Nanobody mutations against a bacterial inorganic pyrophosphatase

The nanobody covers a largely acidic surface of bacterial inorganic pyrophosphatase, where an aspartate-rich loop runs beside strands carrying charges of both signs. CDR3 lies across the middle, with CDR1 and CDR2 at the edges. All structures and binding effects described here are computed predictions, not measurements.

Target sequence: MQHAHDNIGEDFMKLDEISIGINAPTDVNVLIEIPLGGHSIKYEMDKNSGRLVVDRFISTSMFYPGNYGFIPHTLSDDGDPIDVIIYSADSILPGAVISARPIGVMKMEDDGGMDEKIIAVPSKHITNLYDSVKSYKDIPNAFLQKVEHFFKSYKDLDSGKWSKLDGWEGIDVAHKLIESAINRYTK

Starting nanobody: QVQLVESGGGLVQAGGSLRLSCAASGRTDSNYAMGWFRQAQGKEREFVATIRWSNDFTYYTNSVKGRFTISRDDATNTVYLQMNSLKPEDTAIYYCAASRSPRGSGRRFHEYVNYWGQGTQVTVSS

Here is the predicted structure of the unmutated complex.
């Protein structure tokens, strides 16, 4: 008698069990926390249950310009995992894991230091719609401007907080950031 | 359902040392990180230090780097803050905190705290 799916805790993969991907840093898994067009609700994944929980309601009226999440098993030098924005026409369910191919990185500074955002597209085995995208320069400038505006502006209602765009870097810099974060995670 | 109890606060002369402890109980296996905040009279609560439970990665606010050391003891579910070379500006209520989020082990710890202790007073006299 098997009732594995009757136990909801056993049906969810725990965060520590989600692999970094089949070919890091060129093809990585991204755990989605906030869908494209997401607003008002910040979700996070509970470590032990694997359940997605509401963390808080967000005060901004701005919408996230892409599917937003992180690469599992990475640790940047500021103690957070590597952040990723997925360029995709479709909204991805929070808690889903998608294979993605990095195409660039937006470099920012804020009151806490350097803050990098990887931009990626879904991997070829998910869809061939992005096969012609070789770098962040190949996606619409309007999307890049929307990402820049969102991350420069979403703290405007917070007293004493600021952020500043330092610019974009290509695939080689994105891969080096991911590789460094993998190495830091395993130490 | 995590409870955090701080101890070790007190009065100390400038240049002295003090060790804070935070004993965690309850469902502590869900924590990615634990850490310390402090709040001086009339000021906002500020981040001090955090330690990641899985690999002991530590992160400190700039004003305490080189003077404070965060550590943990898995057997007792306890986090320590060793505070050396104390200055009058370190006077504050020190709060233990815990986070269940993988994003809560570094500079963003303040955004992801799920559990707070009651605090312990540290007073540094000149």
């Amino acid at each position: 008698m098997q009732h594995a799916h009757d136990n909801i805790g056993e049906d969810f993969m725990k965060l520590d069990e989600i692999s970094i991907g089949i070919n890091a840093p060129t093809d990585v898994n991204v755990l989605i926390e906030i869908p494209l067009g997401g607003h008002s609700i910040k979700y996070e994944m509970d470590k032990n249950s694997g359940r997605l929980v509401v963390d808080r309601f967000i005060s901004t009226s701005m919408f996230y310009p892409g599917n937003y999440g992180f690469i599992p098993h990475t640790l940047s030098d500021d103690g957070d995992p590597i952040d990723v924005i997925i360029y995709s026409a479709d909204s991805i369910l929070p808690g889903a894991v998608i294979s993605a191919r990095p195409i660039g990185v937006m470099k920012m500074e804020d009151d806490g230091g350097m803050d990098e955002k990887i931009i990626a597209v879904p991997s070829k085995h998910i869809t061939n719609l992005y096969d012609s995208v070789k770098s962040y320069k190949d996606i619409p400038n309007a999307f890049l401007q929307k990402v820049e505006h969102f991350f420069k502006s979403y703290k405007d209602l917070d007293s004493g907080k600021w952020s500043k765009l330092d610019g974009w870097e290509g695939i080689d810099v994105a891969h080096k950031l991911i590789e460094s974060a993998i190495n830091r995670y395993t130490k | 359902q995590v409870q955090l109890v701080e101890s070790g606060g007190g009065l100390v002369q400038a240049g002295g040392s003090l060790r804070l402890s935070c004993a965690a109980s309850g469902r502590t296996d869900s924590n990615y990180a634990m850490g310390w905040f402090r709040q001086a009279q009339g000021k906002e609560r500020e981040f001090v230090a955090t330690i990641r439970w899985s690999n002991d990665f530590t992160y400190y606010t700039n004003s305490v780097k080189g003077r404070f050391t965060i550590s943990r003891d898995d057997a007792t579910n306890t986090v320590y803050l060793q505070m050396n070379s104390l200055k009058p500006e370190d006077t504050a209520i020190y709060y233990c905190a815990a986070s269940r989020s993988p994003r809560g082990s570094g500079r963003r710890f303040h955004e992801y705290v799920n559990y707070w202790g009651q605090g312990t007073q540290v007073t540094v006299s000149s």

Numbering is sequential along each chain, with no antibody scheme. Each step mutates the incumbent, the best design so far, and is compared with it.

Step 1 is D56E in CDR2, where the aspartate has no lasting contact with the target. The mutation is predicted to be neutral and is not kept. The glutamate finds no partner either, although binder R100 gains a salt bridge to target E44.

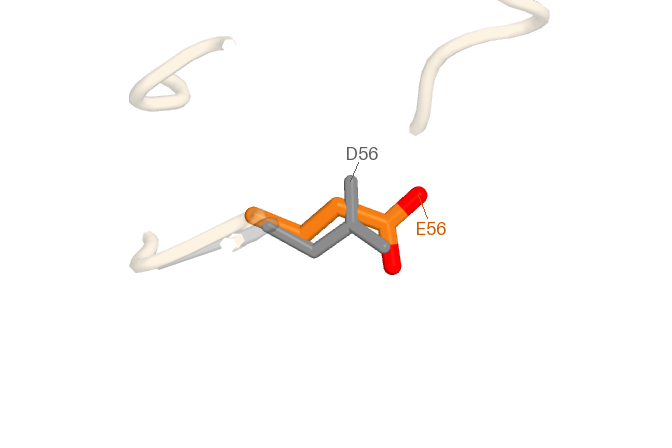
D56E, with no target residue close enough to draw; close-ups show the old side chain in gray, the new in orange and target residues in blue. These views use one predicted model apiece and draw its polar contacts as dashes; only those that persist from model to model count as bonds in the text.

Step 2 makes R108Y in CDR3. The arginine rests on target D80 and forms salt bridges with D80, D83 and D115, but lies near the positive K117. Tyrosine is predicted to be tolerated, with no gain, so the incumbent stays. It still leans on D80 and hydrogen-bonds to D115. Relief from repulsion may offset the lost salt bridges.

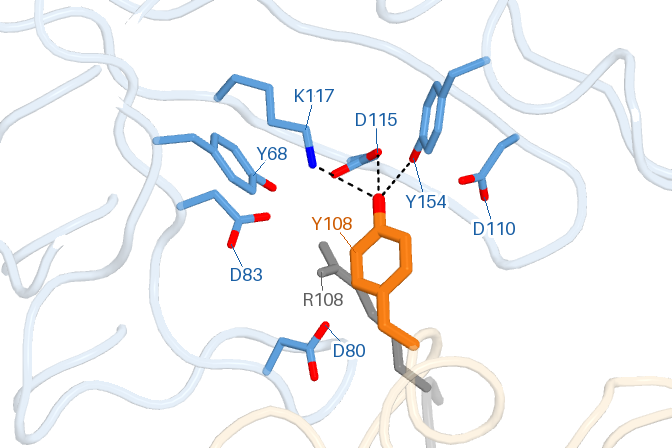
R108Y among target residues including D80, D83, D115 and K117.

Step 3 is R107F in CDR3. The arginine pairs backbones with target D78, lies against D78 and G112, and forms salt bridges with D78 and D110. This mutation is predicted to impair binding and is dropped. No reliable pose emerges, plausibly because an uncharged ring cannot satisfy those carboxylates.

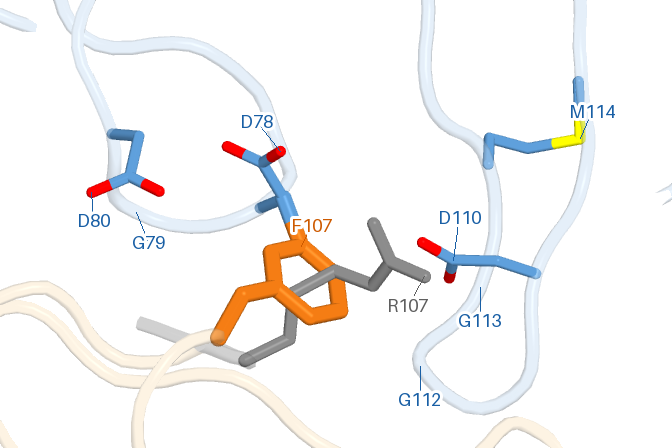
R107F with target D78, D110 and G112.

Step 4 combines S30E and N31L in CDR1. The serine rests on target N48, and the asparagine grazes target K47. The pair is predicted to improve binding and becomes the incumbent. Both new residues only brush K47, but binder D29 gains a backbone hydrogen bond to it, binder Y32 bonds to target D16, and binder R100 settles against target E44. The loop may sit better overall, though neither mutation can be credited alone.

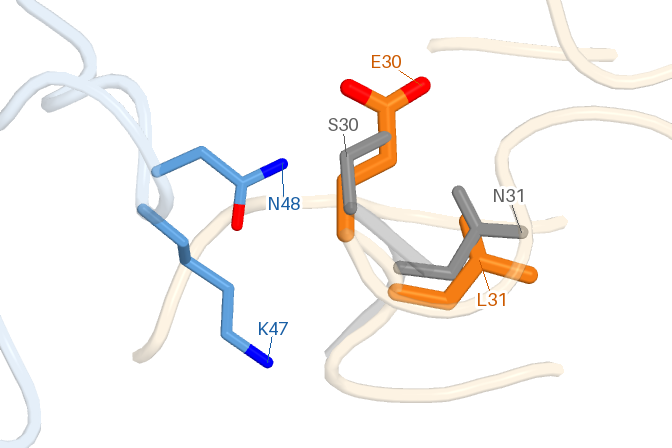
S30E and N31L beside target K47 and N48.

Step 5 pairs N55G in CDR2 with N114K in CDR3. N55 hydrogen-bonds to the backbone of target Y185, and N114 to target E44 and D55. The variant is predicted to bind more tightly, and both mutations carry forward. The glycine hardly reaches target K187, while the lysine forms a salt bridge with target D55. Binder S105 now pairs backbones with target G79, though binder R108 and E111 lose some contact. Added positive charge beside an acidic strand is a plausible cause, but the glycine may contribute.

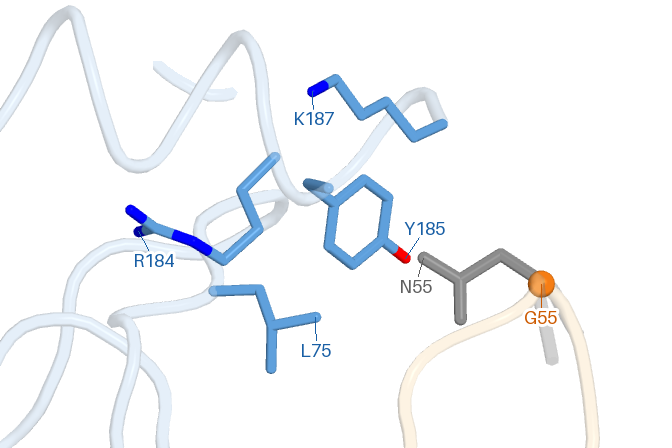
N55G near target L75, R184, Y185 and K187.

Step 6 is Y32N in CDR1, replacing a ring that lies against target L15 and K47. It comes out behind in the prediction and is discarded. The asparagine holds no stable contact, probably being too short and polar to cover the leucine and the lysine's hydrocarbon stem.

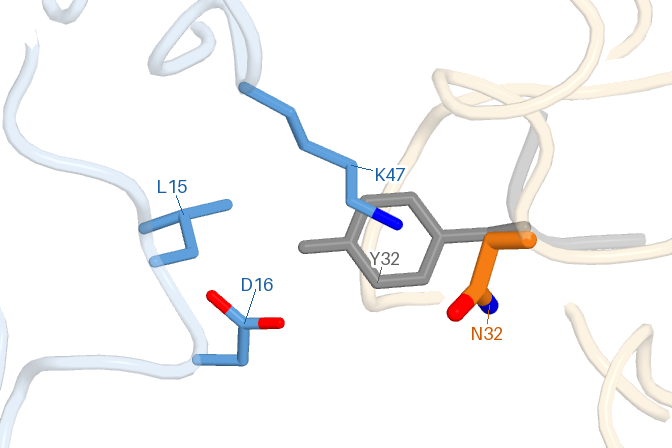
Y32N with target L15, D16 and K47.

Step 7 makes G104Y in CDR3, where the glycine backbone hydrogen-bonds to target D80. The mutation is predicted to be deleterious, and glycine stays. The tyrosine bonds to target E33 and presses on E33, D80 and P81, but the pose shifts. Despite gains elsewhere, binder F57, R100 and P102 lose their contacts with target R184, E44 and L15, respectively. Making room for the ring seems to cost more than it returns.

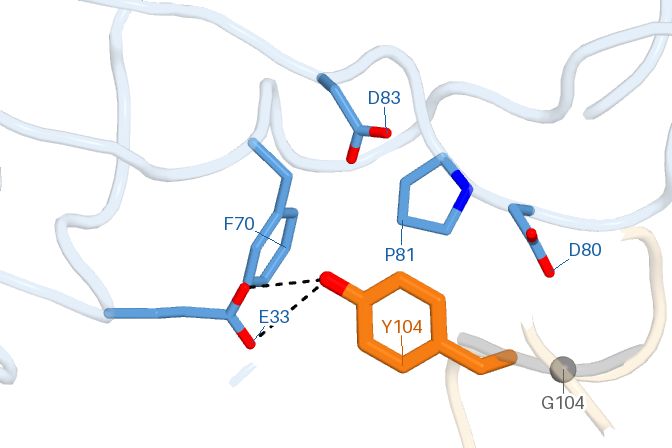
G104Y with target E33, F70, D80, P81 and D83.

Step 8 joins S101N and S105D in CDR3. S101 skims target E44, while S105 sits on target G79 and pairs with its backbone. Together they are predicted to impair binding severely and are set aside. There is no trustworthy pose to inspect. An aspartate facing the target's acidic loop could be repelled, but the two effects cannot be separated.

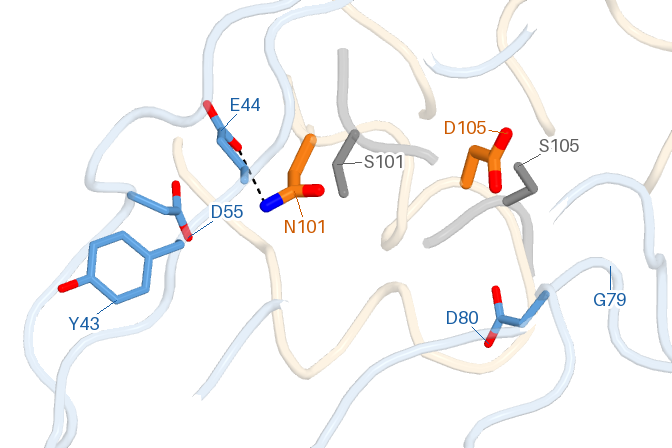
S105D and S101N with target E44, D55, G79 and D80.

Step 9 is Y59K in CDR2, where the tyrosine lightly touches target D77, D78 and G112. This variant is predicted to bind more weakly and is not kept. Despite the nearby acids, the lysine finds no steady partner. Binder S105 and G106 gain hydrogen bonds, but binder F57 leaves target L75 and R184, and binder R103 leaves target P81. The tyrosine may help hold its neighbors in place.

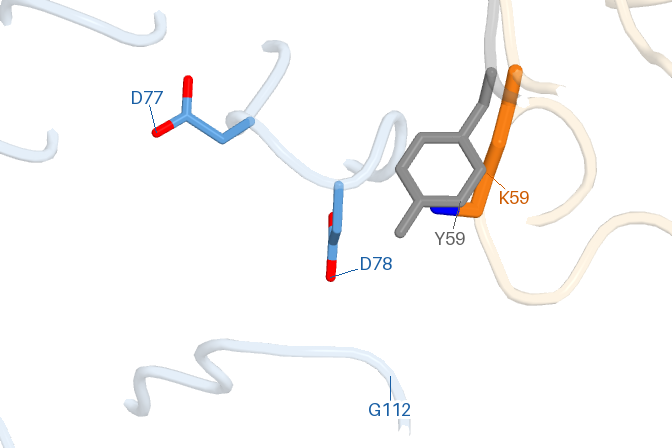
Y59K near target D77, D78 and G112.

Step 10 makes F57Y in CDR2. The phenylalanine lies across target L75, D77, D78, G79 and R184. Predicted binding is essentially unchanged, and so is the incumbent. Tyrosine keeps the packing on L75, D77 and G79 and hydrogen-bonds to the backbones of the latter two, perhaps making up for lost packing on D78 and R184.

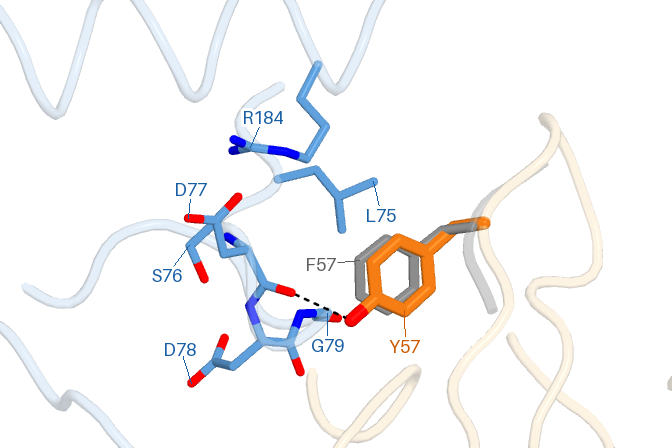
F57Y with target L75, D77, D78, G79 and R184.

Step 11 combines G55S in CDR2 and R107K in CDR3. The glycine grazes target K187. The arginine holds target D78 and G112 as before, with salt bridges to D78, D110 and D115, and sits near the positive K155. The pair is predicted to be highly damaging and is dropped. Serine also just grazes K187. Lysine keeps most of the arginine's contacts and bonds to the backbones of target G113 and M114, but loses D115. Binder G104 and S105 also let go of target D80 and G79. A loosened CDR3 may explain the result, though either mutation could be responsible.

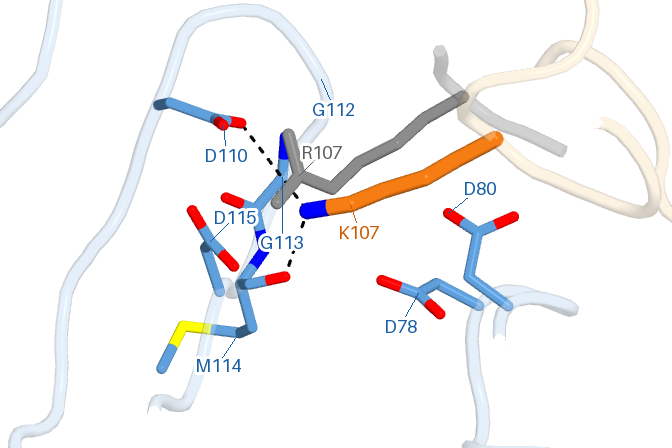
R107K with target D78, D110, G112, G113, M114 and D115.

Step 12 is S99N in CDR3, at a position with no persistent target contact. The mutation is predicted to be beneficial and gives a new incumbent. The asparagine makes no steady contact either, and binder R107 loses its salt bridge to target D115. The contacts do not explain the gain.

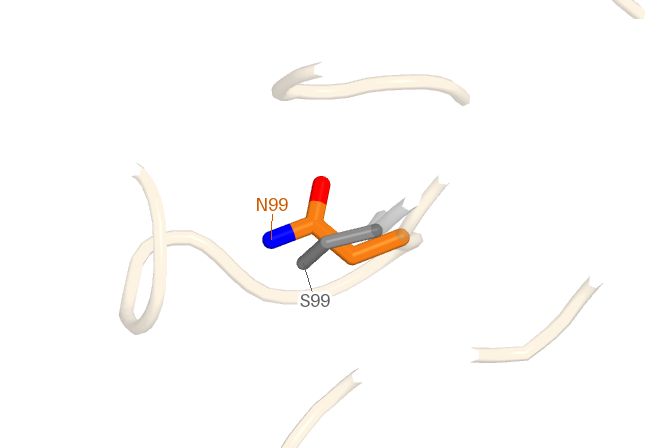
S99N, with no target residue near enough to draw.

Step 13 pairs D29L in CDR1 with R107K in CDR3. The aspartate hydrogen-bonds to target N48, and the arginine engages target D78, D110 and G112. The variant comes out behind in the prediction and is discarded. Leucine has no lasting contact, and lysine stays on D78 without any salt bridge. Binder L31 and Y32 lose target K47, and binder F57 loses target R184, while binder W53 and D56 pick up target K47 and T186. Both mutations remove polar contacts, so either may account for the decline.

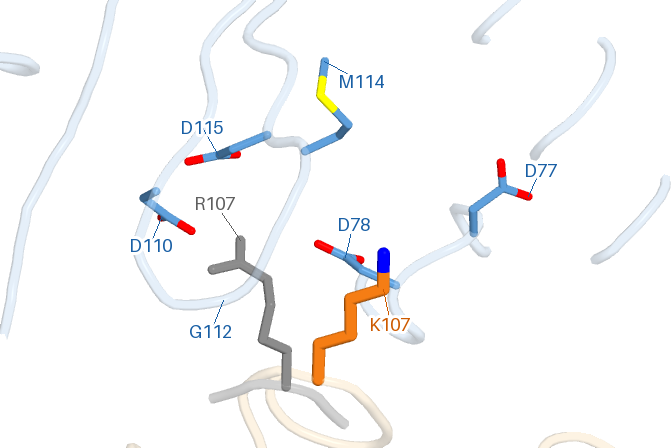
R107K with target D77, D78, D110 and G112.

Step 14 joins G55A in CDR2 and G106V in CDR3. G55 now has no steady contact, and G106 only brushes target D78 and G79. The variant is predicted to bind far more weakly, so both glycines stay. No dependable pose is found. Either side chain might crowd the target or strain a backbone turn.

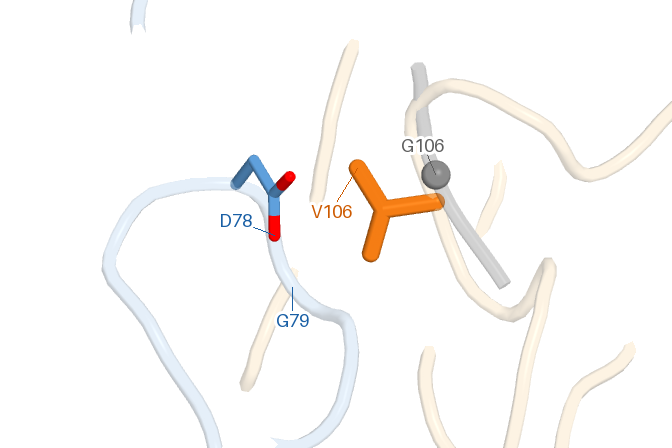
G106V beside target D78 and G79.

Step 15 is G106E alone, at the same glycine beside target D78 and G79. It is predicted to be strongly deleterious and is dropped. Again no credible pose results. Repulsion from the acidic loop may contribute, but the similar outcome of the valine pair suggests a need for glycine's small size or flexibility.

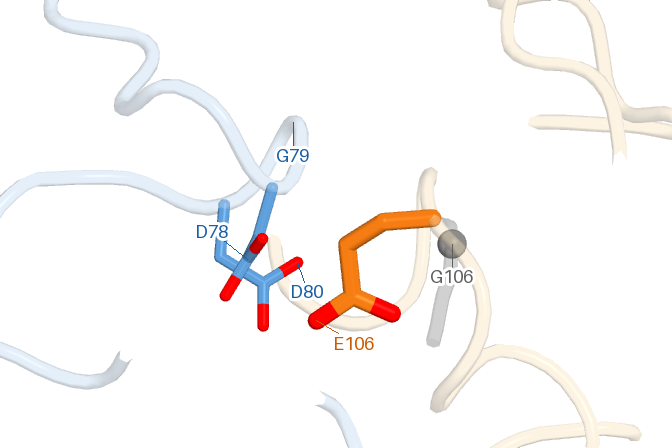
G106E beside target D78, G79 and D80.

Step 16 combines Y32F in CDR1 and K114N in CDR3. The tyrosine rests on target K47, and the lysine forms salt bridges with target E44 and D55. The pair falls far behind in the prediction and is not kept. Its pose is too uncertain to read. Losing the salt bridges is a plausible cost, but earlier designs were modelled in place with N114, so the missing tyrosine hydroxyl may matter too.

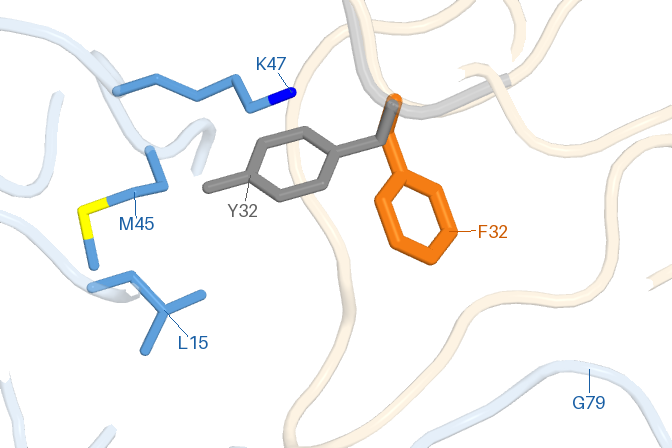
Y32F, with the variant laid onto the earlier design's pose, near target L15, M45, K47 and G79.

Step 17 pairs R52W in CDR2 with R103I in CDR3. R52 lies against target L75 and Y185. R103 rests on target E33, D80 and P81, with salt bridges to E33 and D83. The mutations are predicted to impair binding greatly, and the incumbent stands. No convincing pose remains. Isoleucine cannot pair with the acids and tryptophan may be too bulky, but neither is tested alone.

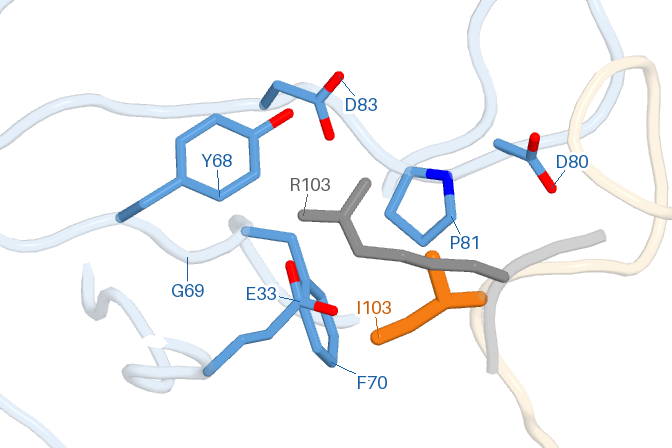
R103I with target E33, F70, D80, P81 and D83.

The best design is the one from step 12, carrying S30E, N31L, N55G, S99N and N114K. It comes out far ahead of the start in the prediction, with a modelled interface of moderate confidence.

Final nanobody: QVQLVESGGGLVQAGGSLRLSCAASGRTDELYAMGWFRQAQGKEREFVATIRWSGDFTYYTNSVKGRFTISRDDATNTVYLQMNSLKPEDTAIYYCAANRSPRGSGRRFHEYVKYWGQGTQVTVSS

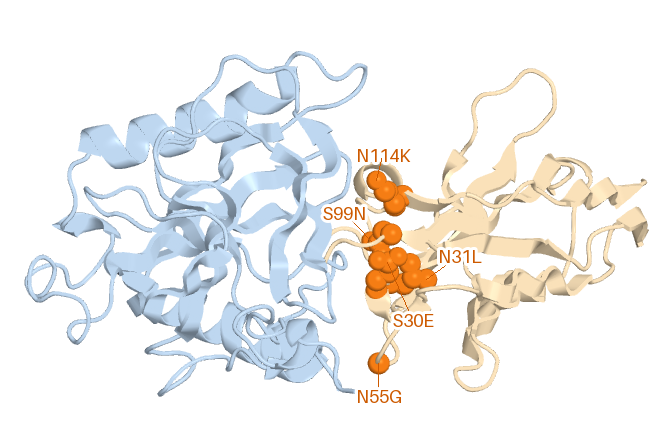
The final complex, with the target pale blue, the binder pale orange and side chains that differ from the start as orange spheres.

Against this target, the predictions favor a CDR3 that meets acids with positive charge: binder R103 at target E33 and D83, binder R107 at target D78 and D110, and binder K114 at target E44 and D55. The support for R103 and K114 comes from paired mutations, and both variants with lysine at 107 fall behind. Binder position 108, between acids and lysines, accepts arginine or tyrosine.

They also favor small residues at binder 104 to 106, where G104 and S105 make backbone bonds to target D80 and G79. At the edges, they favor tyrosine at binder 32 against target K47, phenylalanine or tyrosine at 57 over target L75, and tyrosine over lysine at 59. Binder P102, E111 and Y112 also contact the target but remain untested. The changes to avoid, by these predictions, are bulk or negative charge in the glycine-rich stretch of CDR3, removal of the positive charges at 103, 107 and 114, and loss of the aromatic rings at 32 and 59.